Shaping a minibinder against a NACHT-associated domain

The target is a NACHT-NTPase and P-loop NTPases N-terminal domain-containing protein from Chloroflexota, possibly just one domain of it: MFDPLSLLLEAGKTILKLFGKVQIKNATRKEKVADYFNEIAKTINDAAQVFKKDEIPHGSCAKMEHLAKLLPESIEDFIGKQKAKELQDMLLQAYHIETIMYRIPKKDKKERDANVAKMEQAAGYFEATAISLRASG

The starting binder has 68 residues: MEEMSDEELLAEILAAFFEFLFLFFFKFEEARAKNGGGLSEEEVEEIERELERAFRRFKRLAEELERR

Here is the predicted structure of the unmutated complex.
């Protein structure tokens, strides 16, 4: 069965594990990457609170689009200008849509609460990644 | 035998991660406009396959760096 929040949660675990083993040497670059993951965490947690109300988090999707537009400024020194621009161009060609969010079960309270917990856990992993990055210096 | 440096691989991992993350929150709106705000089941299933492919690529790359 397709379960996108389990994929998001596993991505969060993987990113945290990655930055537990790999260090960013440049202090300014490290701080920028940490700030970026913290904003992702805040956005996902805000989305979870809207989802808890059995609503679609339109605002959080718009915030994530804004974060994607900031990607070159935030991490281009790390992933390269070309790759950062390729990602930005991909995102600018897409319309706003919350299709995956509409597919996450939320009408049944038990399922909704379980999915909210997954979102909150994923946000926690991204926040922990930001903390780990700042501490690894 | 060594195809990418560790730094190059890390950049690819992050690129794949952000592709996955942003597919989670975005999708091409064309079909929605045509259908008055809804996507067909086939269109939704293709989006789900795209998300899974992006995740698998990210995970594969991350596991490669873990082995180094």
């Amino acid at each position: 069965m397709f379960d996108p929040l389990s994929l998001l949660l596993e991505a969060g675990k993987t990113i945290l594990k990655l930055f537990g083993k790999v260090q960013i040497k440049n202090a300014t670059r490290k701080e920028k990457v940490a700030d970026y993951f913290n904003e992702i965490a805040k956005t996902i947690n805000d989305a979870a609170q809207v989802f808890k109300k059995d609503e679609i988090p339109h605002g959080s999707c718009a915030k994530m689009e804004h974060l994607a537009k900031l990607l070159p400024e935030s991490i281009e020194d790390f992933i390269g200008k070309q790759k950062a621009k390729e990602l930005q161009d991909m995102l600018l060609q897409a319309y706003h849509i919350e299709t995956i969010m509409y597919r996450i079960p939320k009408k049944d309270k038990k399922e909704r609460d379980a999915n909210v917990a997954k979102m909150e856990q994923a946000a926690g992993y991204f926040e922990a990644t930001a903390i780990s990055l700042r501490a690894s210096g | 035998m060594e195809e990418m440096s560790d730094e190059e691989l890390l950049a690819e991992i992050l690129a794949a991660f952000f592709e996955f993350l942003f597919l989670f929150f975005f999708k091409f709106e064309e079909a929605r406009a045509k259908n008055g705000g809804g996507l067909s089941e086939e269109e939704v299933e293709e989006i789900e396959r795209e998300l899974e492919r992006a995740f698998r690529r990210f995970k594969r790359l991350a596991e490669e760096l873990e082995r180094r």

The site is a largely hydrophobic surface formed by the target's helices and the loop around I97, with charged residues such as E10, K83 and R103 alongside. The binder meets it mainly with its first and third helices. All structures and binding effects here are predicted by computer; none is measured. Each step mutates the current lead, initially the starting binder.

1. What does I13N+F24H+E52I do? Binder I13 touches target L18, E52 touches target F2, and F24 sits among target P4, L5, L8, I100 and M101. Predicted affinity decreases. N13 and I52 keep their partners, but H24 retains only P4 and L8. A polar ring probably suits this hydrophobic pocket poorly, though the other mutations may contribute.

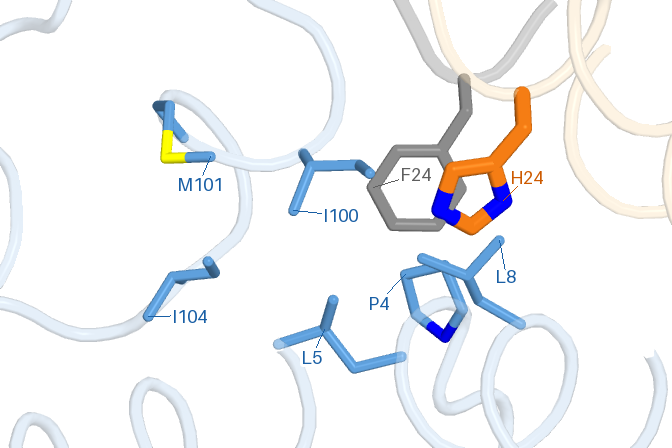
F24H near target P4, L5, L8, I100 and M101, with the old side chain gray, the new one orange and target residues blue. In every panel, a dashed line is a polar contact in that particular model; the discussion ignores those that don't recur across predictions.

2. How does F58H fare? In the binder's third helix, F58 lies against target A11, T14 and I15. The modelled interaction gets much weaker. Histidine keeps only I15, suggesting that this patch needs the larger, less polar ring.

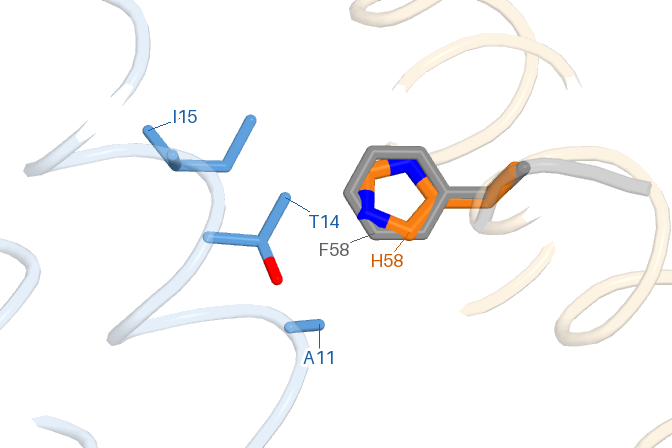
F58H beside target A11, T14 and I15.

3. What follows from F22Q+E30H+L51F? Binder F22 contacts target M64, A68, L71 and L91, L51 contacts target F2 and I100, and E30 has no steady partner. Predicted affinity hardly changes, so the lead stays. Q22 keeps only L91, H30 remains free, and F51 adds target P4 and L7. The gain may offset the loss.

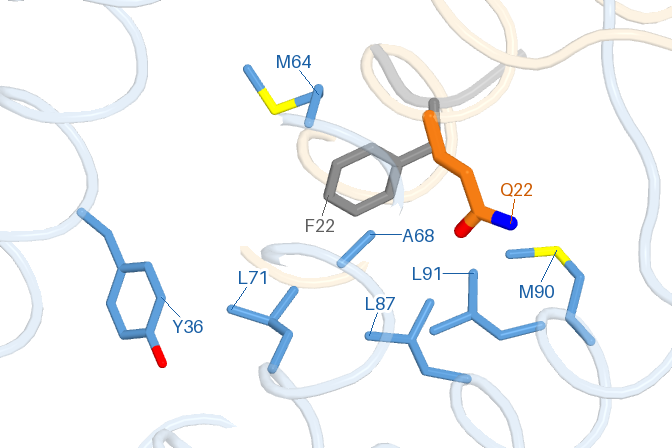
F22Q with target M64, A68, L71 and L91.

4. And F22Y+F26Y+A62M? Binder F22 occupies the patch just described, F26 touches target E65 and L91, and A62 grazes target T14. This design is predicted to bind more weakly. M62 reaches target T14, K17 and L18, but both tyrosines lose the old partners: Y22 meets M90 and Y26 hydrogen-bonds to Q93. Their hydroxyls may draw the rings out of hydrophobic surroundings.

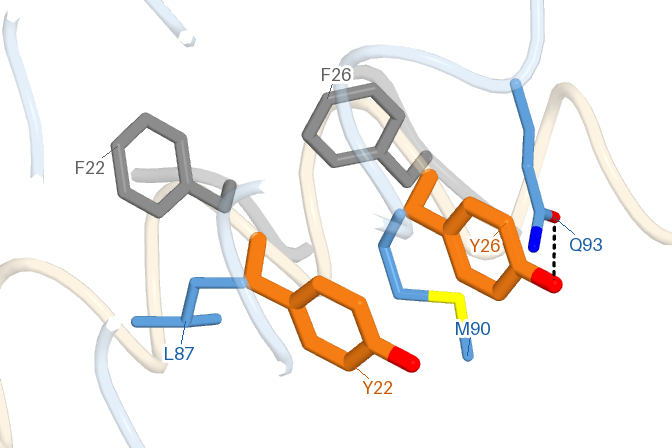
F22Y+F26Y near target L87, M90 and Q93, with the old binder overlaid on the new pose.

5. Does E52Q make a difference? Binder E52, in the third helix, rests against target F2. The modelled interaction stays about the same, and the lead is unchanged. Glutamine keeps that contact, which apparently needs no charge.

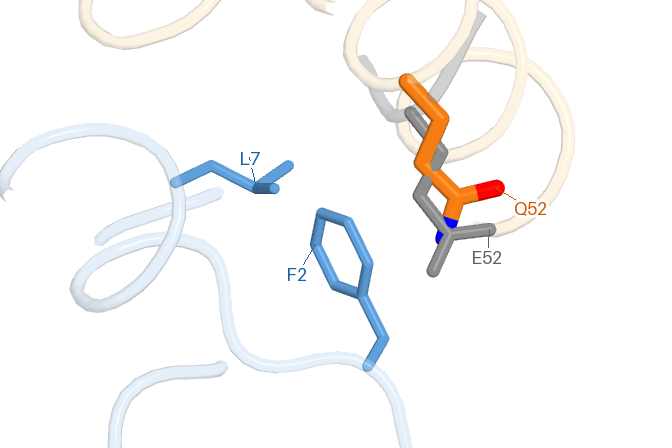
E52Q near target F2 and L7.

6. What about A15Y+K34Y+L65Y? Binder A15 touches target K83, L65 touches target L18, and K34 has no steady partner. Predicted affinity increases, and this becomes the current lead. Y15 adds target L87, while Y34 only brushes R103. Y65 spans L18, K21 and V22 and makes a backbone hydrogen bond with K21. The larger rings plausibly cover more surface, but no single mutation can be credited.

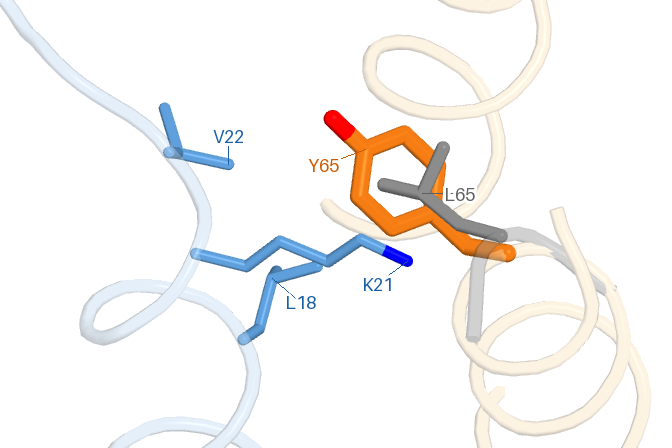
L65Y against target L18, K21 and V22.

7. How does A11S compare? Binder A11, in the first helix, touches target I79. The calculation shows no clear preference, so A11 stays. Serine hydrogen-bonds to the backbone of I79, perhaps just repaying the cost of taking its hydroxyl out of water.

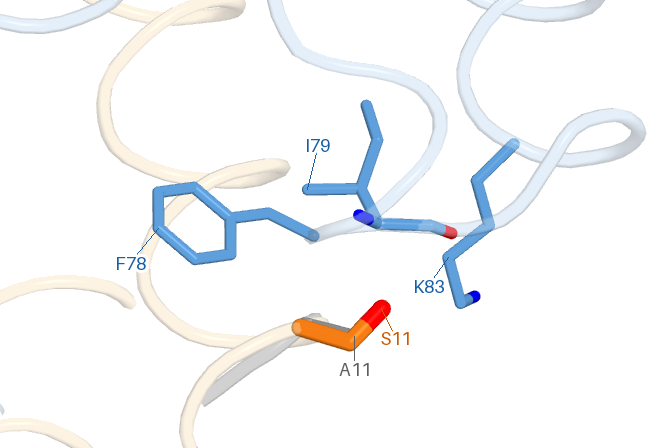
A11S near target F78, I79 and K83.

8. What happens with Y15E+L21E+F28W? Binder Y15 contacts target K83 and L87, and L21 contacts target I40. Binder F28 lies along target Y95, H96 and I97, sharing a backbone hydrogen bond with H96. The combination is predicted to destabilize the complex greatly. E15 forms a salt bridge with K83 but loses L87, E21 trades I40 for a hydrogen bond to Y36, and W28 shifts to I97, E98 and T99. Burying a charge at position 21 is a likely cost, though it is not tested alone.

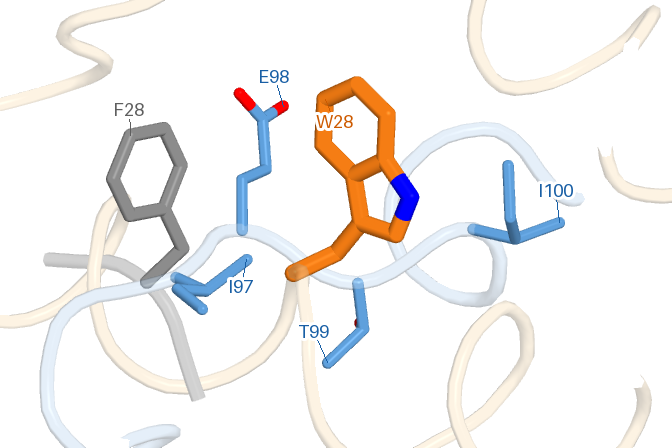
F28W by target I97, E98 and T99, with the old binder overlaid on the new pose.

9. What is the effect of F28V+A31V+I47S? Binder F28 lines the same target loop, A31 touches target Y102, and I47 touches target I100. Predicted affinity holds about level, and the lead stands. V28 only skims target E98 and T99, V31 has no steady partner, and S47 grazes I100. The original contacts seem to contribute little.

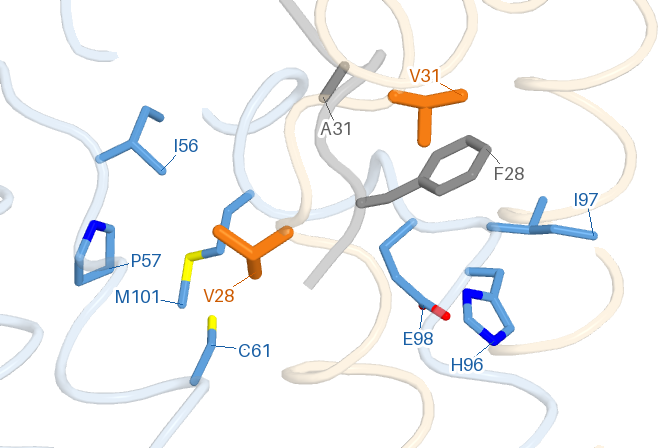
F28V+A31V near target H96, I97 and E98, with the old binder overlaid on the new pose.

10. And F28L alone? Binder F28 again starts against target Y95, H96 and I97. The modelled interaction is essentially unchanged, so the lead keeps F28. Leucine holds Y95 and I97 without the hydrogen bond to H96, another sign that the ring is dispensable.

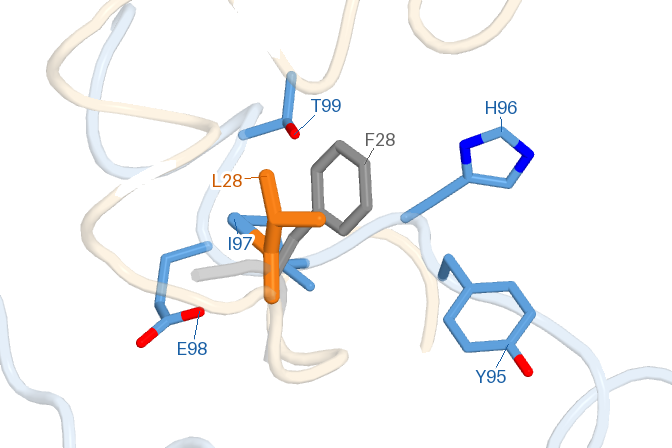
F28L beside target Y95, H96 and I97.

11. What does L23V+F26S+R68L bring? Binder F26 contacts target E65, A68, L91 and H96. Binder L23 lightly touches target H96 and I100, as R68 does target K21. The set is strongly disfavored by the calculation. V23 and L68 have no steady partners, and S26 merely brushes target A94. Removing the well-packed ring at position 26 is the likeliest cause, although all three change together.

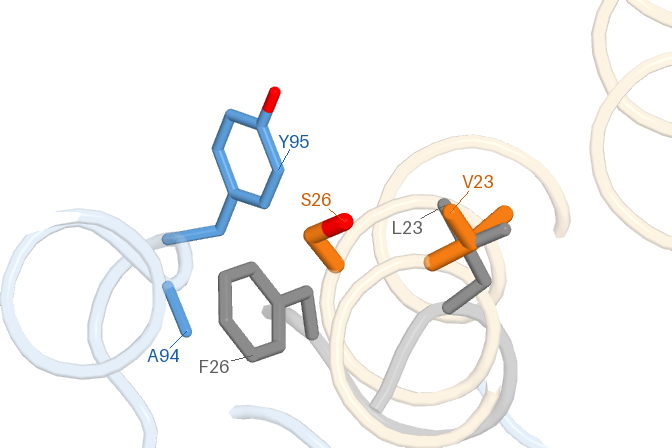
F26S+L23V near target A94 and Y95, with the old binder overlaid on the new pose.

12. How does F25Y fare? Binder F25, at the end of the first helix, nestles against target I44, C61 and M64. Predicted affinity decreases. Tyrosine keeps C61 and M64 but exchanges I44 for I97, suggesting that its hydroxyl does not fit where the original ring sits.

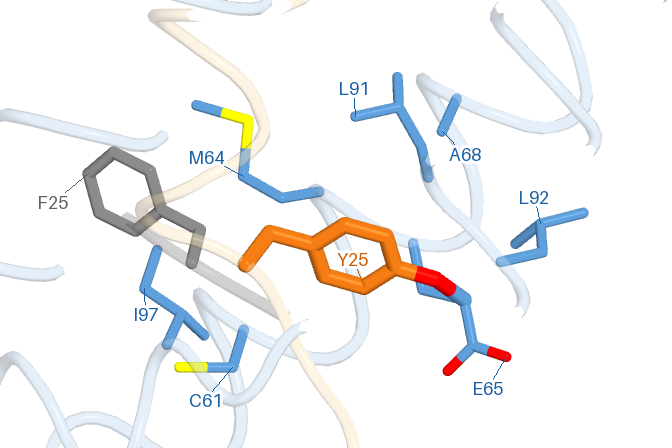
F25Y among target C61, M64 and I97.

13. What comes of I13A? Binder I13, in the first helix, touches target L18. The mutant is predicted to bind more tightly and becomes the current lead. Alanine has no steady target contact, and a few contacts elsewhere disappear, including the hydrogen bond from binder Y65. The contacts do not explain this gain.

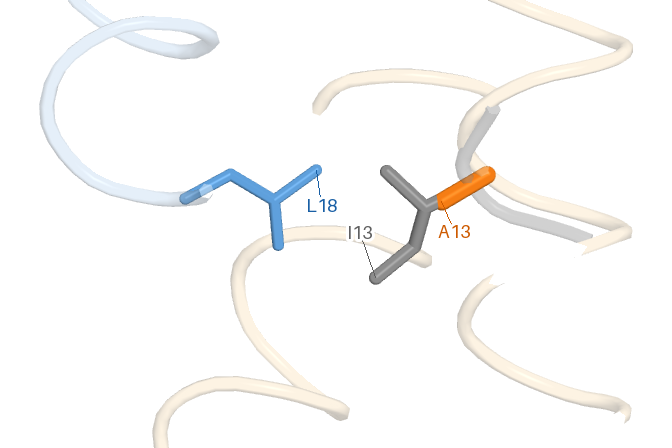
I13A near target L18.

14. What does F24Y do? Binder F24 is surrounded by target P4, L5, L8, I100, M101 and I104. The modelled interaction gets far weaker. Tyrosine keeps only P4 and L8, just as histidine does in step 1. With this mutation isolated, the pocket appears intolerant of a polar group on the ring.

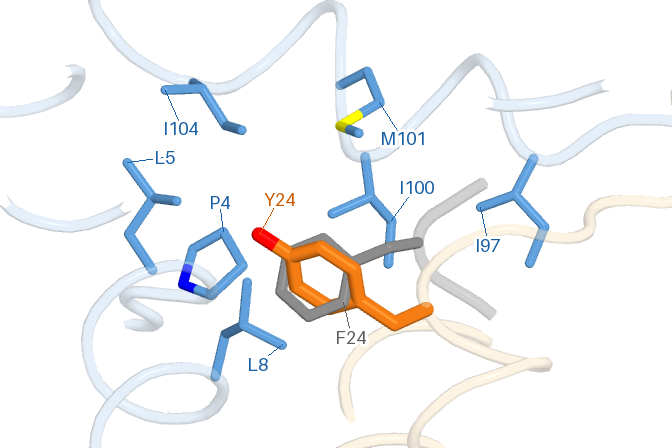
F24Y with target P4, L5, L8, I100, M101 and I104.

15. What about F18L+A54S+E66L? Binder F18 contacts target Y36, L71 and I75, A54 has no steady partner, and E66 skims target T14, K17, L18 and K21. Predicted affinity is much the same, and none is kept. The leucine at position 18 touches target L71 and L87, S54 stays free, and L66 settles against target K17, L18 and K21. A smaller hydrophobic residue seems acceptable at position 18, at least in this combination.

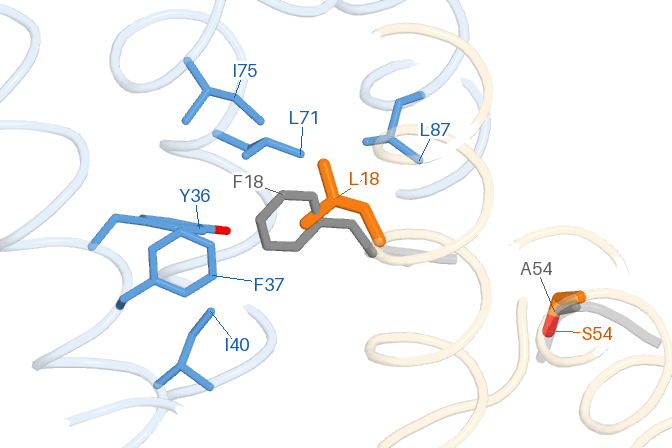
F18L+A54S with target Y36, L71, I75 and L87.

16. How does K27Y+R32M+R68Q compare? Binder K27 forms backbone-to-backbone hydrogen bonds with target H96 and I97, R32 has no steady partner, and R68 grazes target K21. These mutations are predicted to destabilize the complex. The binder shifts, and Y27 loses those bonds to meet target F2 and P4. M32 brushes target F51, R103 and I104, while Q68 stays near K21. Losing the backbone pairing may matter, but its share is unclear.

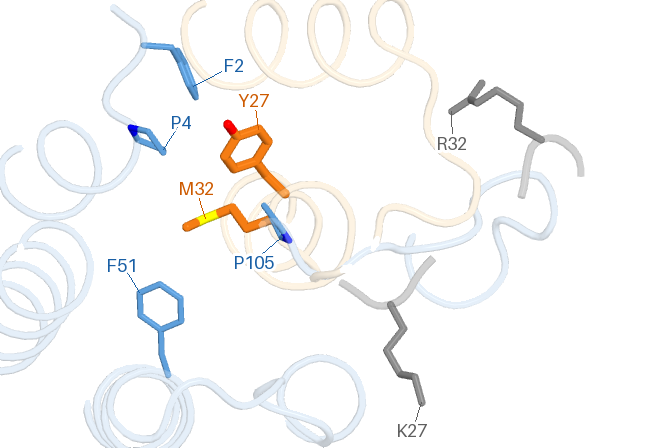
K27Y+R32M near target F2, P4 and F51, with the old binder overlaid on the new pose.

17. What does E66L do alone? Binder E66, near the end of the third helix, lightly touches target T14, K17, L18 and K21. Predicted affinity barely moves, so E66 stays. Leucine lies against K17 and K21, but covering these flexible lysines apparently adds little.

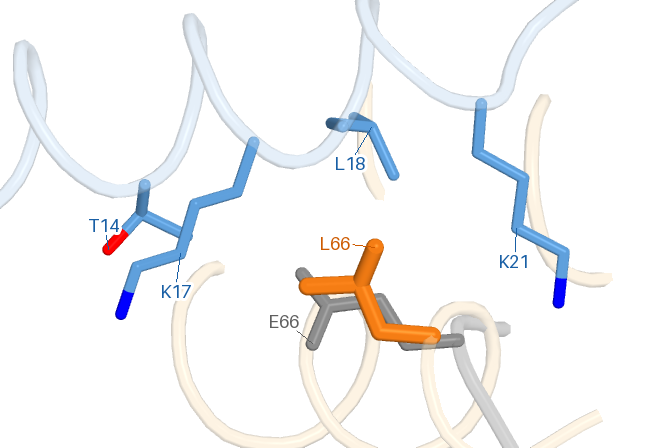
E66L near target T14, K17, L18 and K21.

The best design comes from step 13. It carries I13A+A15Y+K34Y+L65Y and is predicted to bind far more tightly than the start, with a confidently modelled interface: MEEMSDEELLAEALYAFFEFLFLFFFKFEEARAYNGGGLSEEEVEEIERELERAFRRFKRLAEEYERR

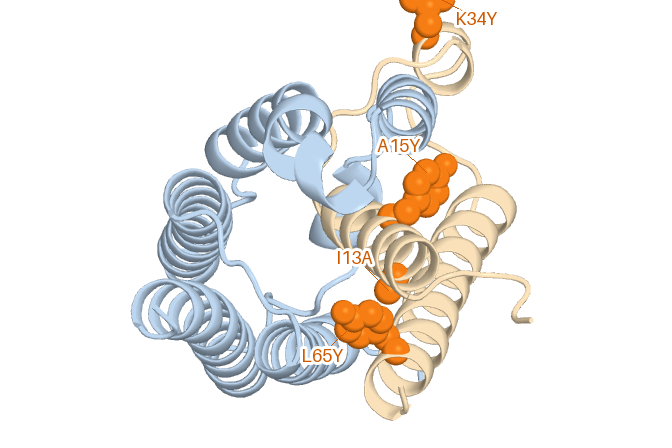
The final complex, with the target pale blue, the binder pale orange and side chains that differ from the start as orange spheres.

Against this target, the predictions favor a hydrophobic core with phenylalanine at binder positions 24, 25 and 58, each supported by a single mutation. F24 fills the pocket around target L5, L8 and I100, F25 meets I44, C61 and M64, and F58 covers A11, T14 and I15. Combined mutations suggest, less firmly, keeping binder L21, F26 and the backbone pairing of K27. Binder F17 and F20 also make hydrophobic contacts but are untested.

Around that core, the calculation favors alanine at position 13 and the tyrosines introduced together at 15, 34 and 65, of which 15 and 65 make the substantial contacts. Positions 11, 28, 52 and 66 tolerate some substitution with no predicted gain. The changes to avoid are polar rings in the hydrophobic pockets, even when the difference is one hydroxyl, and probably a charge at position 21 or a small polar residue at 26.